Changing a minibinder against an Enterococcus MerR regulator

The target is a MerR family transcriptional regulator from Enterococcus, possibly a single domain of it: MRRRFDEYKKAAEMFDLSVDTLSYYERVGVIPPVHRHESGYRDYTTNDLNWIYLAKNLRNAGLSIESLIDFAQLAQLRETQNDAI

The starting binder is: EKEEEEEVKALKKKFERILEKLMEVYDDMVDDLDAIIAEVEAGGDDGDDDDTKELIEFLLDMKENIKEQFKIFPEYLKEFREKKIRRIRRRNQ

Backbone model:
Amino acid sequence: MRRRFDEYKKAAEMFDLSVDTLSYYERVGVIPPVHRHESGYRDYTTNDLNWIYLAKNLRNAGLSIESLIDFAQLAQLRETQNDAI
Amino acid sequence: EKEEEEEVKALKKKFERILEKLMEVYDDMVDDLDAIIAEVEAGGDDGDDDDTKELIEFLLDMKENIKEQFKIFPEYLKEFREKKIRRIRRRNQ
């Protein structure tokens, strides 16, 4: 548990995923709200970090924020696809 | 009706752009991860540091997840686009 948190921090630093960038992505809906630990800091999963890394690269490649938000909803709609009917 | 067709056209264009950008970034993302892994491996030559080993395993897992995601993204995007188009057309029925 504790080691996984440390690993995620190291990986985020190596990917240039600053706290400011992560906060912005969560605020505008690029990523879903990240689960919070009882002490209040974010508890990132591997899936959260993979998604954030993808989103950062797409943004750097010139994808508009609006399109990126639409794309981010793709992963969240897997479980609830009411329009499938 | 004119507005419906323009809305559908704009949506198709948006999804084409998303797919285009996905294809552009894939190789760079994998290459960047490989470079980071090599850098961490070089820095860890001196030791059996558990943190370094765990970081390398995390990065390898991340790389595999990216590869799997990119296999499904083109079809998933097409499916999502079609659902949105159907919703637009239903609204105008």

All structures and outcomes here are computed predictions, with no experimental confirmation.

Round one changes the binder with p.Ile18Val, p.Phe73Leu and p.Leu77Met, and the flag is a possible affinity loss. All three original side chains touch the target's Phe71, and the variant has no reliably placed complex. Trimming the nonpolar cover around that ring may be costly, though no single change can be blamed.

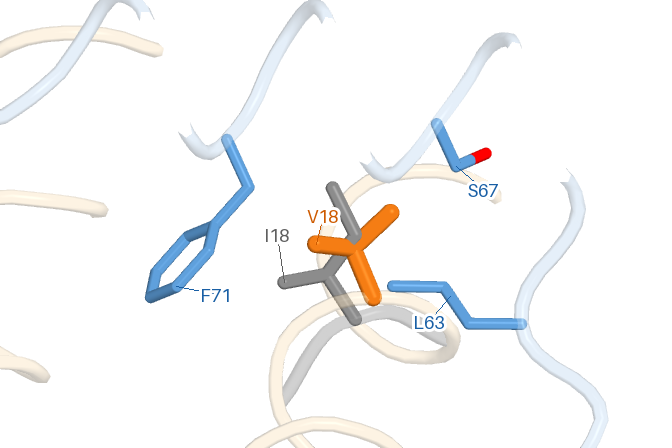
p.Ile18Val laid onto the parent's pose near target Leu63, Ser67 and Phe71, with the old side chain gray, the new one orange and target residues blue. Only one of the repeated predictions is pictured each time, with dashes for its possible hydrogen bonds; the text goes by what most predictions agree on, which may be fewer bonds.

Round two tries p.Asp51Ile, p.Asp61Glu and p.Leu77Glu, which the calculations indicate disfavor complex formation. The binding mode again becomes uncertain. Neither aspartate contributes much contact, whereas binder Leu77 rests on the target's Phe71 and Leu74. Putting a charge against those oily side chains is the likeliest problem.

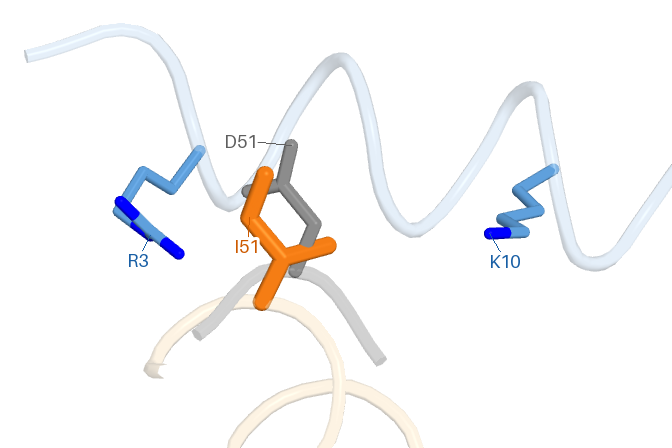
p.Asp51Ile with target Arg3 and Lys10.

After p.Leu33Gln, p.Ile66Phe and p.Tyr76Met in round three, predicted affinity stands above that of the starting binder. Gln33 keeps leucine's contacts with target Phe15 and Tyr53, while Phe66 meets Asn50 instead of Tyr53. Met76 gives up tyrosine's hydrogen bond to the backbone of target Leu74, but adds Phe71 and Ala75 to its packing against Leu74 and Arg78. A flexible chain may fit this helical surface better, although the credit is shared. This becomes the parent sequence.

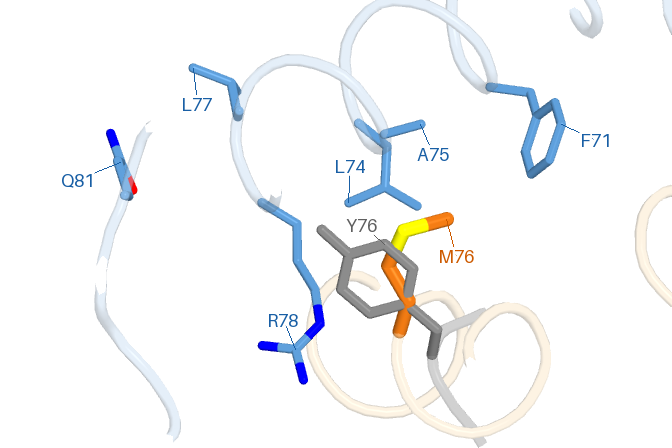
p.Tyr76Met with target Phe71, Leu74, Ala75 and Arg78.

The p.Asp51Val, p.Leu59Gln and p.Met62Lys form in round four is predicted to grip the target far less tightly. No dependable pose emerges. In the parent sequence, Leu59 covers target Ala11 and Phe15, and Met62 nestles among Phe15, Thr46, Leu49, Asn50 and Tyr53. Burying an amide and a charge there probably costs more in lost hydration than it returns.

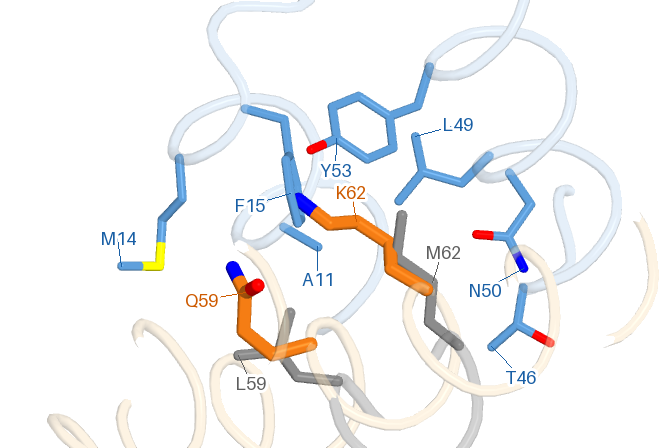
p.Met62Lys and p.Leu59Gln laid onto the parent's pose near target Ala11, Phe15, Leu49, Asn50 and Tyr53.

Round five brings p.Glu57Trp, p.Met76Val and p.Phe80Ile, flagged as a possible affinity loss. The local contacts do not explain it: Trp57 reaches target Met1, Val76 keeps methionine's partners, and Ile80 adds Asp70 and Phe71 to Leu74. Elsewhere, binder Met29 loses its backbone hydrogen bond to target Tyr53 and Met62 leaves that ring, so the cost may lie in how the binder sits.

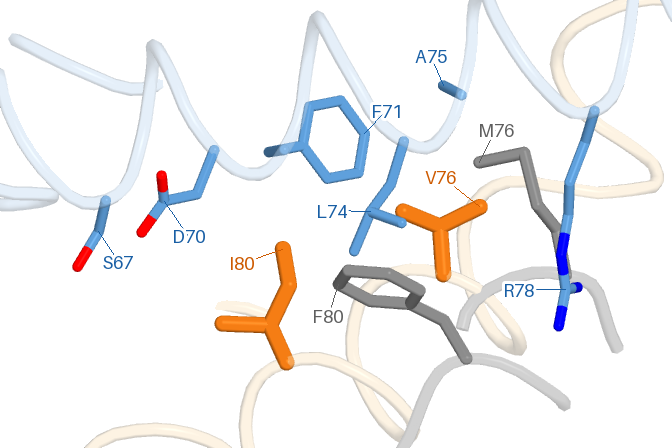
p.Met76Val and p.Phe80Ile with target Asp70, Phe71, Leu74, Ala75 and Arg78.

In round six, the calculations find p.Asp51Glu about neutral toward complex formation. Aspartate only grazes the target's Lys10, and the longer glutamate forms a salt bridge with it. Ion pairs near the edge of an interface compete with water, which may be why this one earns little. The parent sequence keeps Asp51.

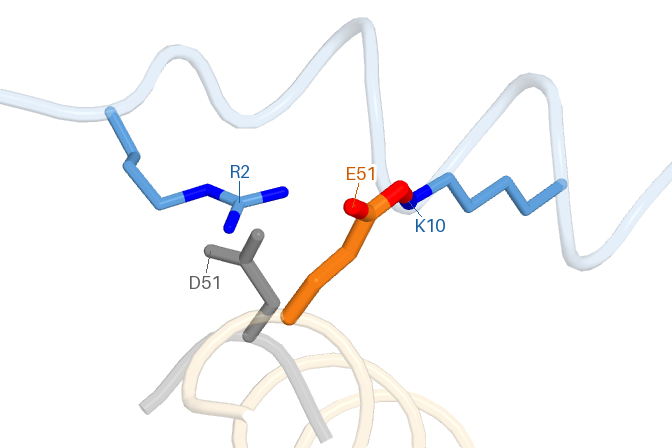
p.Asp51Glu with target Arg2 and Lys10.

With p.Met29Ser, p.Leu55Ile and p.Leu59Phe in round seven, predicted affinity falls far below that of the parent sequence. The model cannot settle on a complex. Serine is too short to replace Met29 across target Tyr53, Leu54 and Asn57. Isoleucine reshapes the contact with target Lys10, and phenylalanine may crowd Ala11 and Phe15. Any of these could contribute.

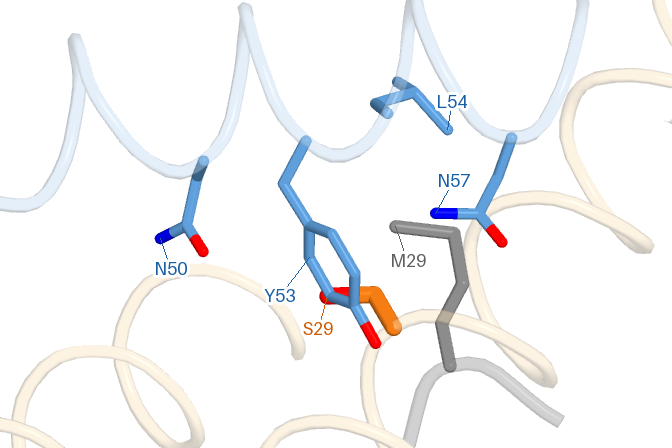
p.Met29Ser laid onto the parent's pose near target Asn50, Tyr53, Leu54 and Asn57.

Round eight makes p.Leu59Val alone, and this form is expected to hold the target less tightly. Valine no longer reaches target Ala11 and Phe15. Binder Met29 also loses its hydrogen bond to target Tyr53, and Gln33 and Met62 slip off that ring. A new bond from binder Asp32 to Tyr53 apparently fails to compensate. Leucine's reach seems to support the surrounding interface.

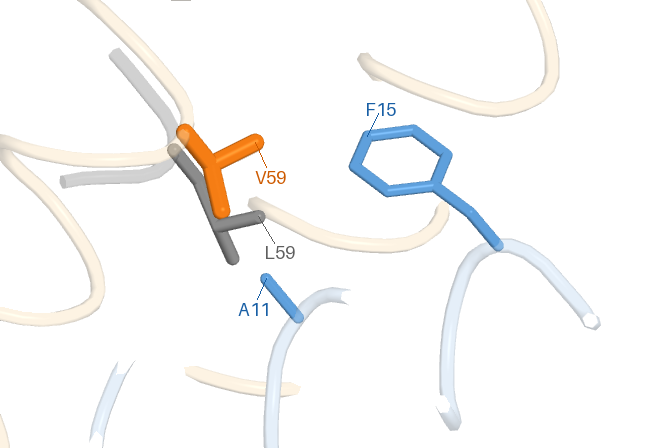
p.Leu59Val with target Ala11 and Phe15.

Round nine tests p.Leu22Ser, flagged as probably making little difference to affinity. Leucine lies against target Leu54, Leu58 and Phe71, while serine only brushes Leu58, and binder Lys21 and Val25 lose contacts too. The binder's own Phe15 gains packing on target Asp70 and Leu74, perhaps offsetting the loss. Leu22 stays.

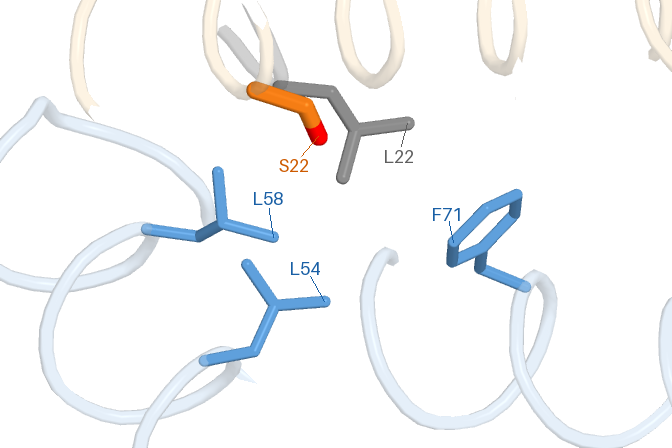
p.Leu22Ser with target Leu54, Leu58 and Phe71.

In round ten, the calculations indicate that p.Gln69Met favors complex formation. Glutamine hydrogen bonds to target Asn47, whereas methionine lies against Asn50 and Trp51. Binder Asn65 now touches Asn47 and hydrogen bonds to Asn50. Methionine's sulfur-bearing chain suits an aromatic surface, and the gain plausibly comes from covering the tryptophan while a neighbor takes over the polar role. Met69 joins the parent sequence.

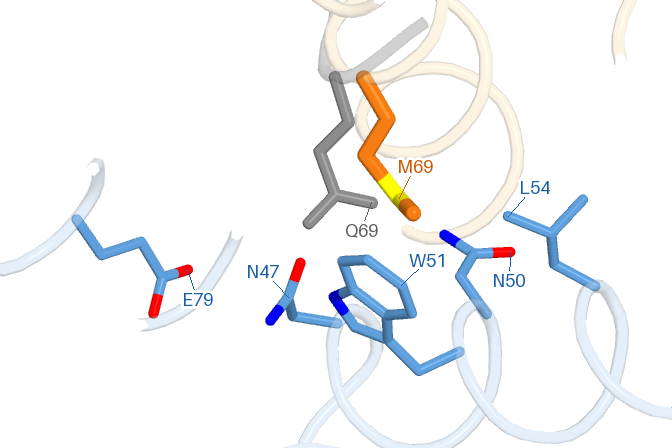
p.Gln69Met with target Asn47, Asn50 and Trp51.

After p.Lys21Val, p.Glu54Gln and p.Phe73Val in round eleven, computed affinity stands below that of the parent sequence. Val21 still touches target Ala61 but loses lysine's hydrogen bond to its backbone and the contact with Leu63. Val73 keeps target Phe71 but leaves Trp51 and Leu54. Gln54 removes a like charge beside target Glu7, yet any benefit seems outweighed by the shortened side chains.

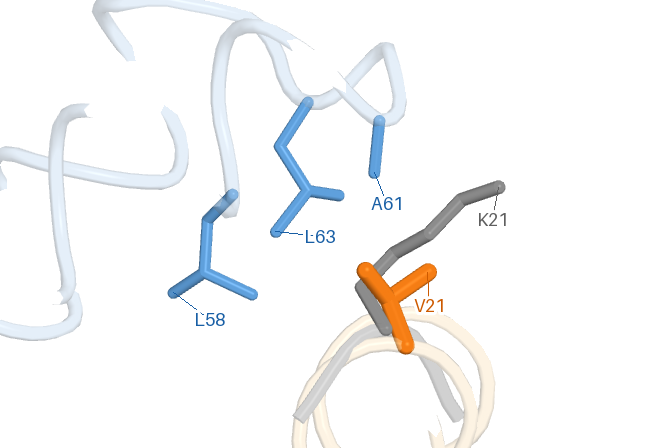
p.Lys21Val with target Leu58, Ala61 and Leu63.

The p.Gln33Leu, p.Leu59Phe and p.Met69Val form in round twelve is modelled to grip far less tightly. Its placement is unresolved. Leu33 was tolerated in the starting binder, so suspicion falls more on the other changes. Valine may be too short for target Trp51, and Phe59, also present in round seven, may be too bulky beside target Ala11 and Phe15.

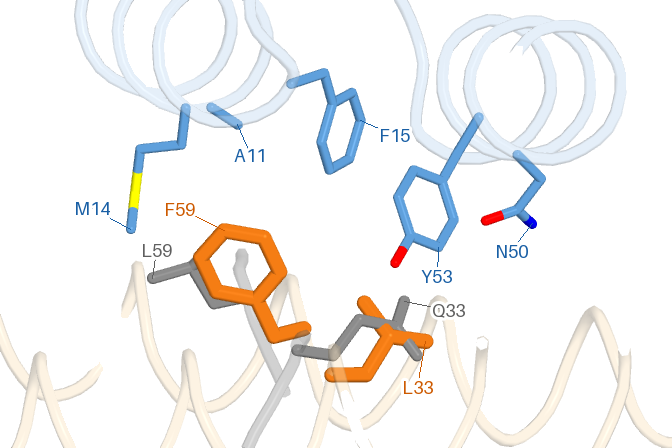
p.Leu59Phe and p.Gln33Leu with target Ala11, Met14, Phe15, Asn50 and Tyr53.

Round thirteen makes p.Met62Leu, flagged as a possible affinity loss. Leucine keeps the contacts with target Phe15, Thr46, Leu49 and Asn50, and the backbone hydrogen bond to Asn50, but misses Tyr53. Binder Asn65 also shifts its packing from target Asn47 to Thr46. Both side chains are nonpolar, so methionine's unbranched shape probably makes the difference.

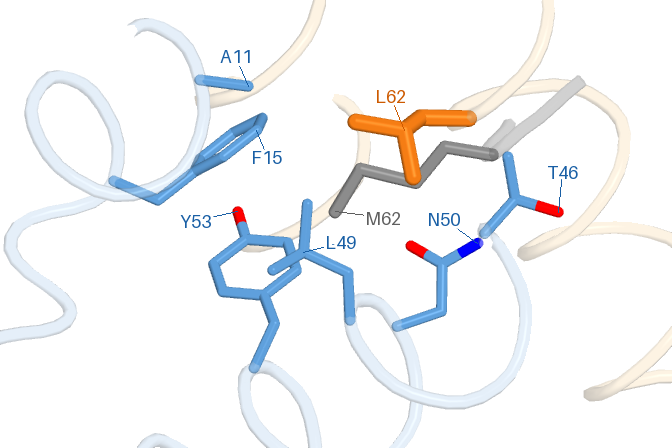
p.Met62Leu with target Phe15, Thr46, Leu49, Asn50 and Tyr53.

In round fourteen, the calculations indicate that p.Gln33Glu strongly disfavors complex formation. Glutamine lies against target Phe15 and Tyr53, and the glutamate variant yields no trustworthy pose. The two residues are nearly the same shape, which points to charge. This aromatic patch accommodates leucine or a neutral amide, but probably cannot pay for stripping water from a carboxylate.

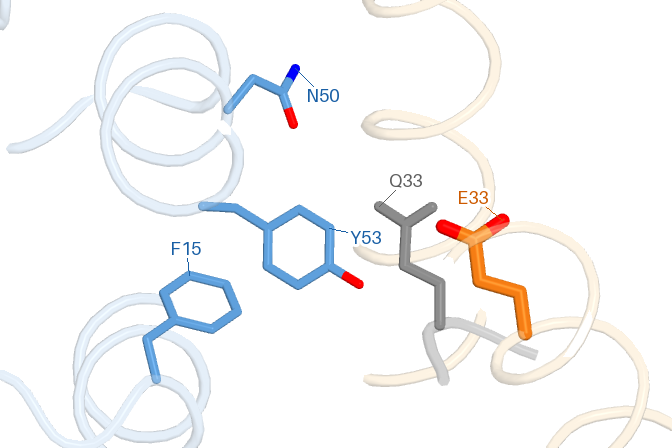
p.Gln33Glu with target Phe15, Asn50 and Tyr53.

After p.Phe80Trp in round fifteen, predicted affinity is about level with that of the parent sequence. Either ring rests on target Leu74, and the larger one finds no new partner, while binder Lys14 stops packing against target Asp70. Extra bulk seems to offer little here, and Phe80 stays.

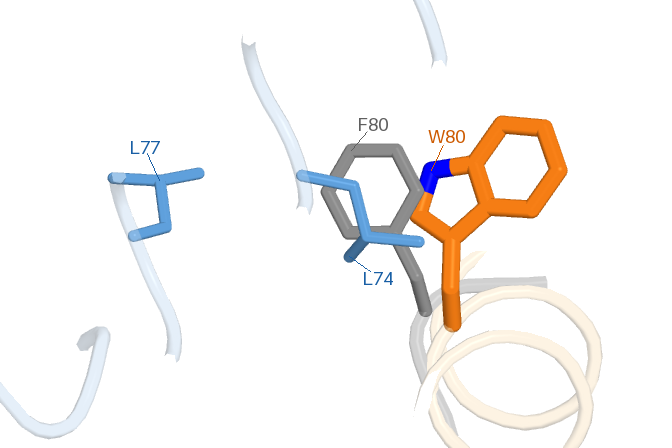
p.Phe80Trp with target Leu74 and Leu77.

The p.Phe58Pro form in round sixteen is predicted to hold the target far less tightly. Phenylalanine spans target Glu7, Tyr8, Ala11, Thr46 and Leu49, and without it no convincing complex appears. Proline both removes the ring and lacks the backbone NH that a helix needs, so lost packing and a distorted second helix are both plausible causes.

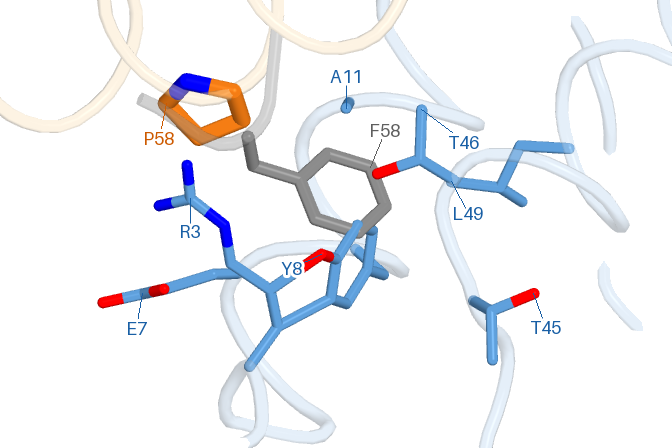
p.Phe58Pro with target Glu7, Tyr8, Ala11, Thr46 and Leu49.

Round seventeen combines p.Glu16Ile, p.Leu22Ile and p.Val25Ile, and the flag is a possible affinity gain. Position 16 has no lasting target contact either way. Ile22 keeps target Leu54, Leu58 and Phe71, and Ile25 keeps Asn57 and Leu58. Nearby, binder Phe15 gains target Asp70 and Phe71, and Ile18 gains Leu68. The first helix may be settling more snugly, despite losing Lys14's salt bridge to target Asp70 and Lys21's hydrogen bond to target Ala61. All three changes are kept, with none singled out.

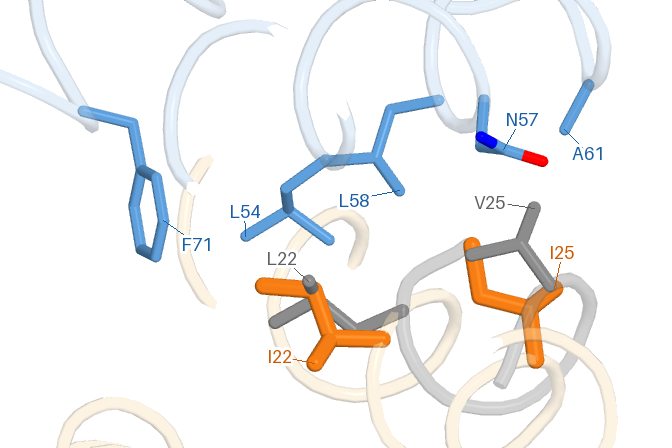
p.Leu22Ile and p.Val25Ile with target Leu54, Asn57, Leu58, Ala61 and Phe71.

The best design carries the changes from rounds three, ten and seventeen, and is predicted to bind far better than the start, with a confidently modelled interface: EKEEEEEVKALKKKFIRILEKIMEIYDDMVDDQDAIIAEVEAGGDDGDDDDTKELIEFLLDMKENFKEMFKIFPEMLKEFREKKIRRIRRRNQ

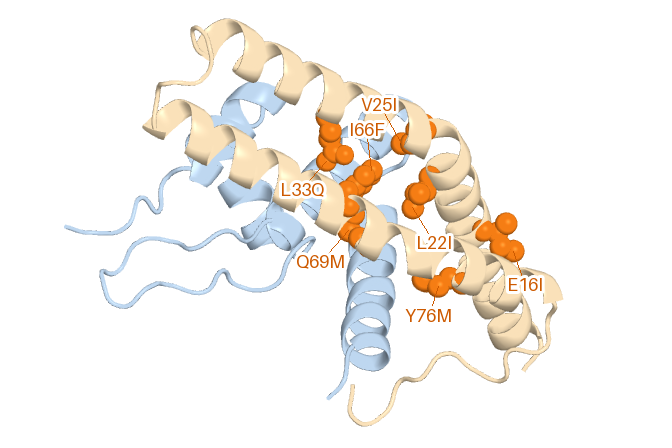
The whole final complex, with the target pale blue, the binder pale orange and the side chains that differ from the start as orange spheres.

For this target, the predictions favor broad, mostly nonpolar coverage from two binder helices. Around the target's Ala11, Phe15, Leu49 and Tyr53, they favor an aromatic ring at binder position 58, leucine at 59, methionine at 62 and an uncharged residue at 33. Binder Met29 covers target Tyr53 and Leu54, though it was never changed alone.

Across the target's Trp51, Leu54, Leu58 and Phe71, the favored binder has methionine at 69, phenylalanine at 73 and isoleucines at 18, 22 and 25, with Met76 reaching toward target Ala75 and Arg78. The evidence is clearest for Met69, while position 22 tolerates even serine. Neutral amides at binder positions 33 and 65 supply hydrogen bonds to target Asn50.

The predictions argue against charge beside the target's Phe15 and Tyr53, against shortening Leu59 or branching Met62, and against proline at 58. Grouped changes also caution against a larger ring at 59 or a smaller side chain at 73. An added salt bridge at 51 or extra bulk at 80 brings no clear predicted gain.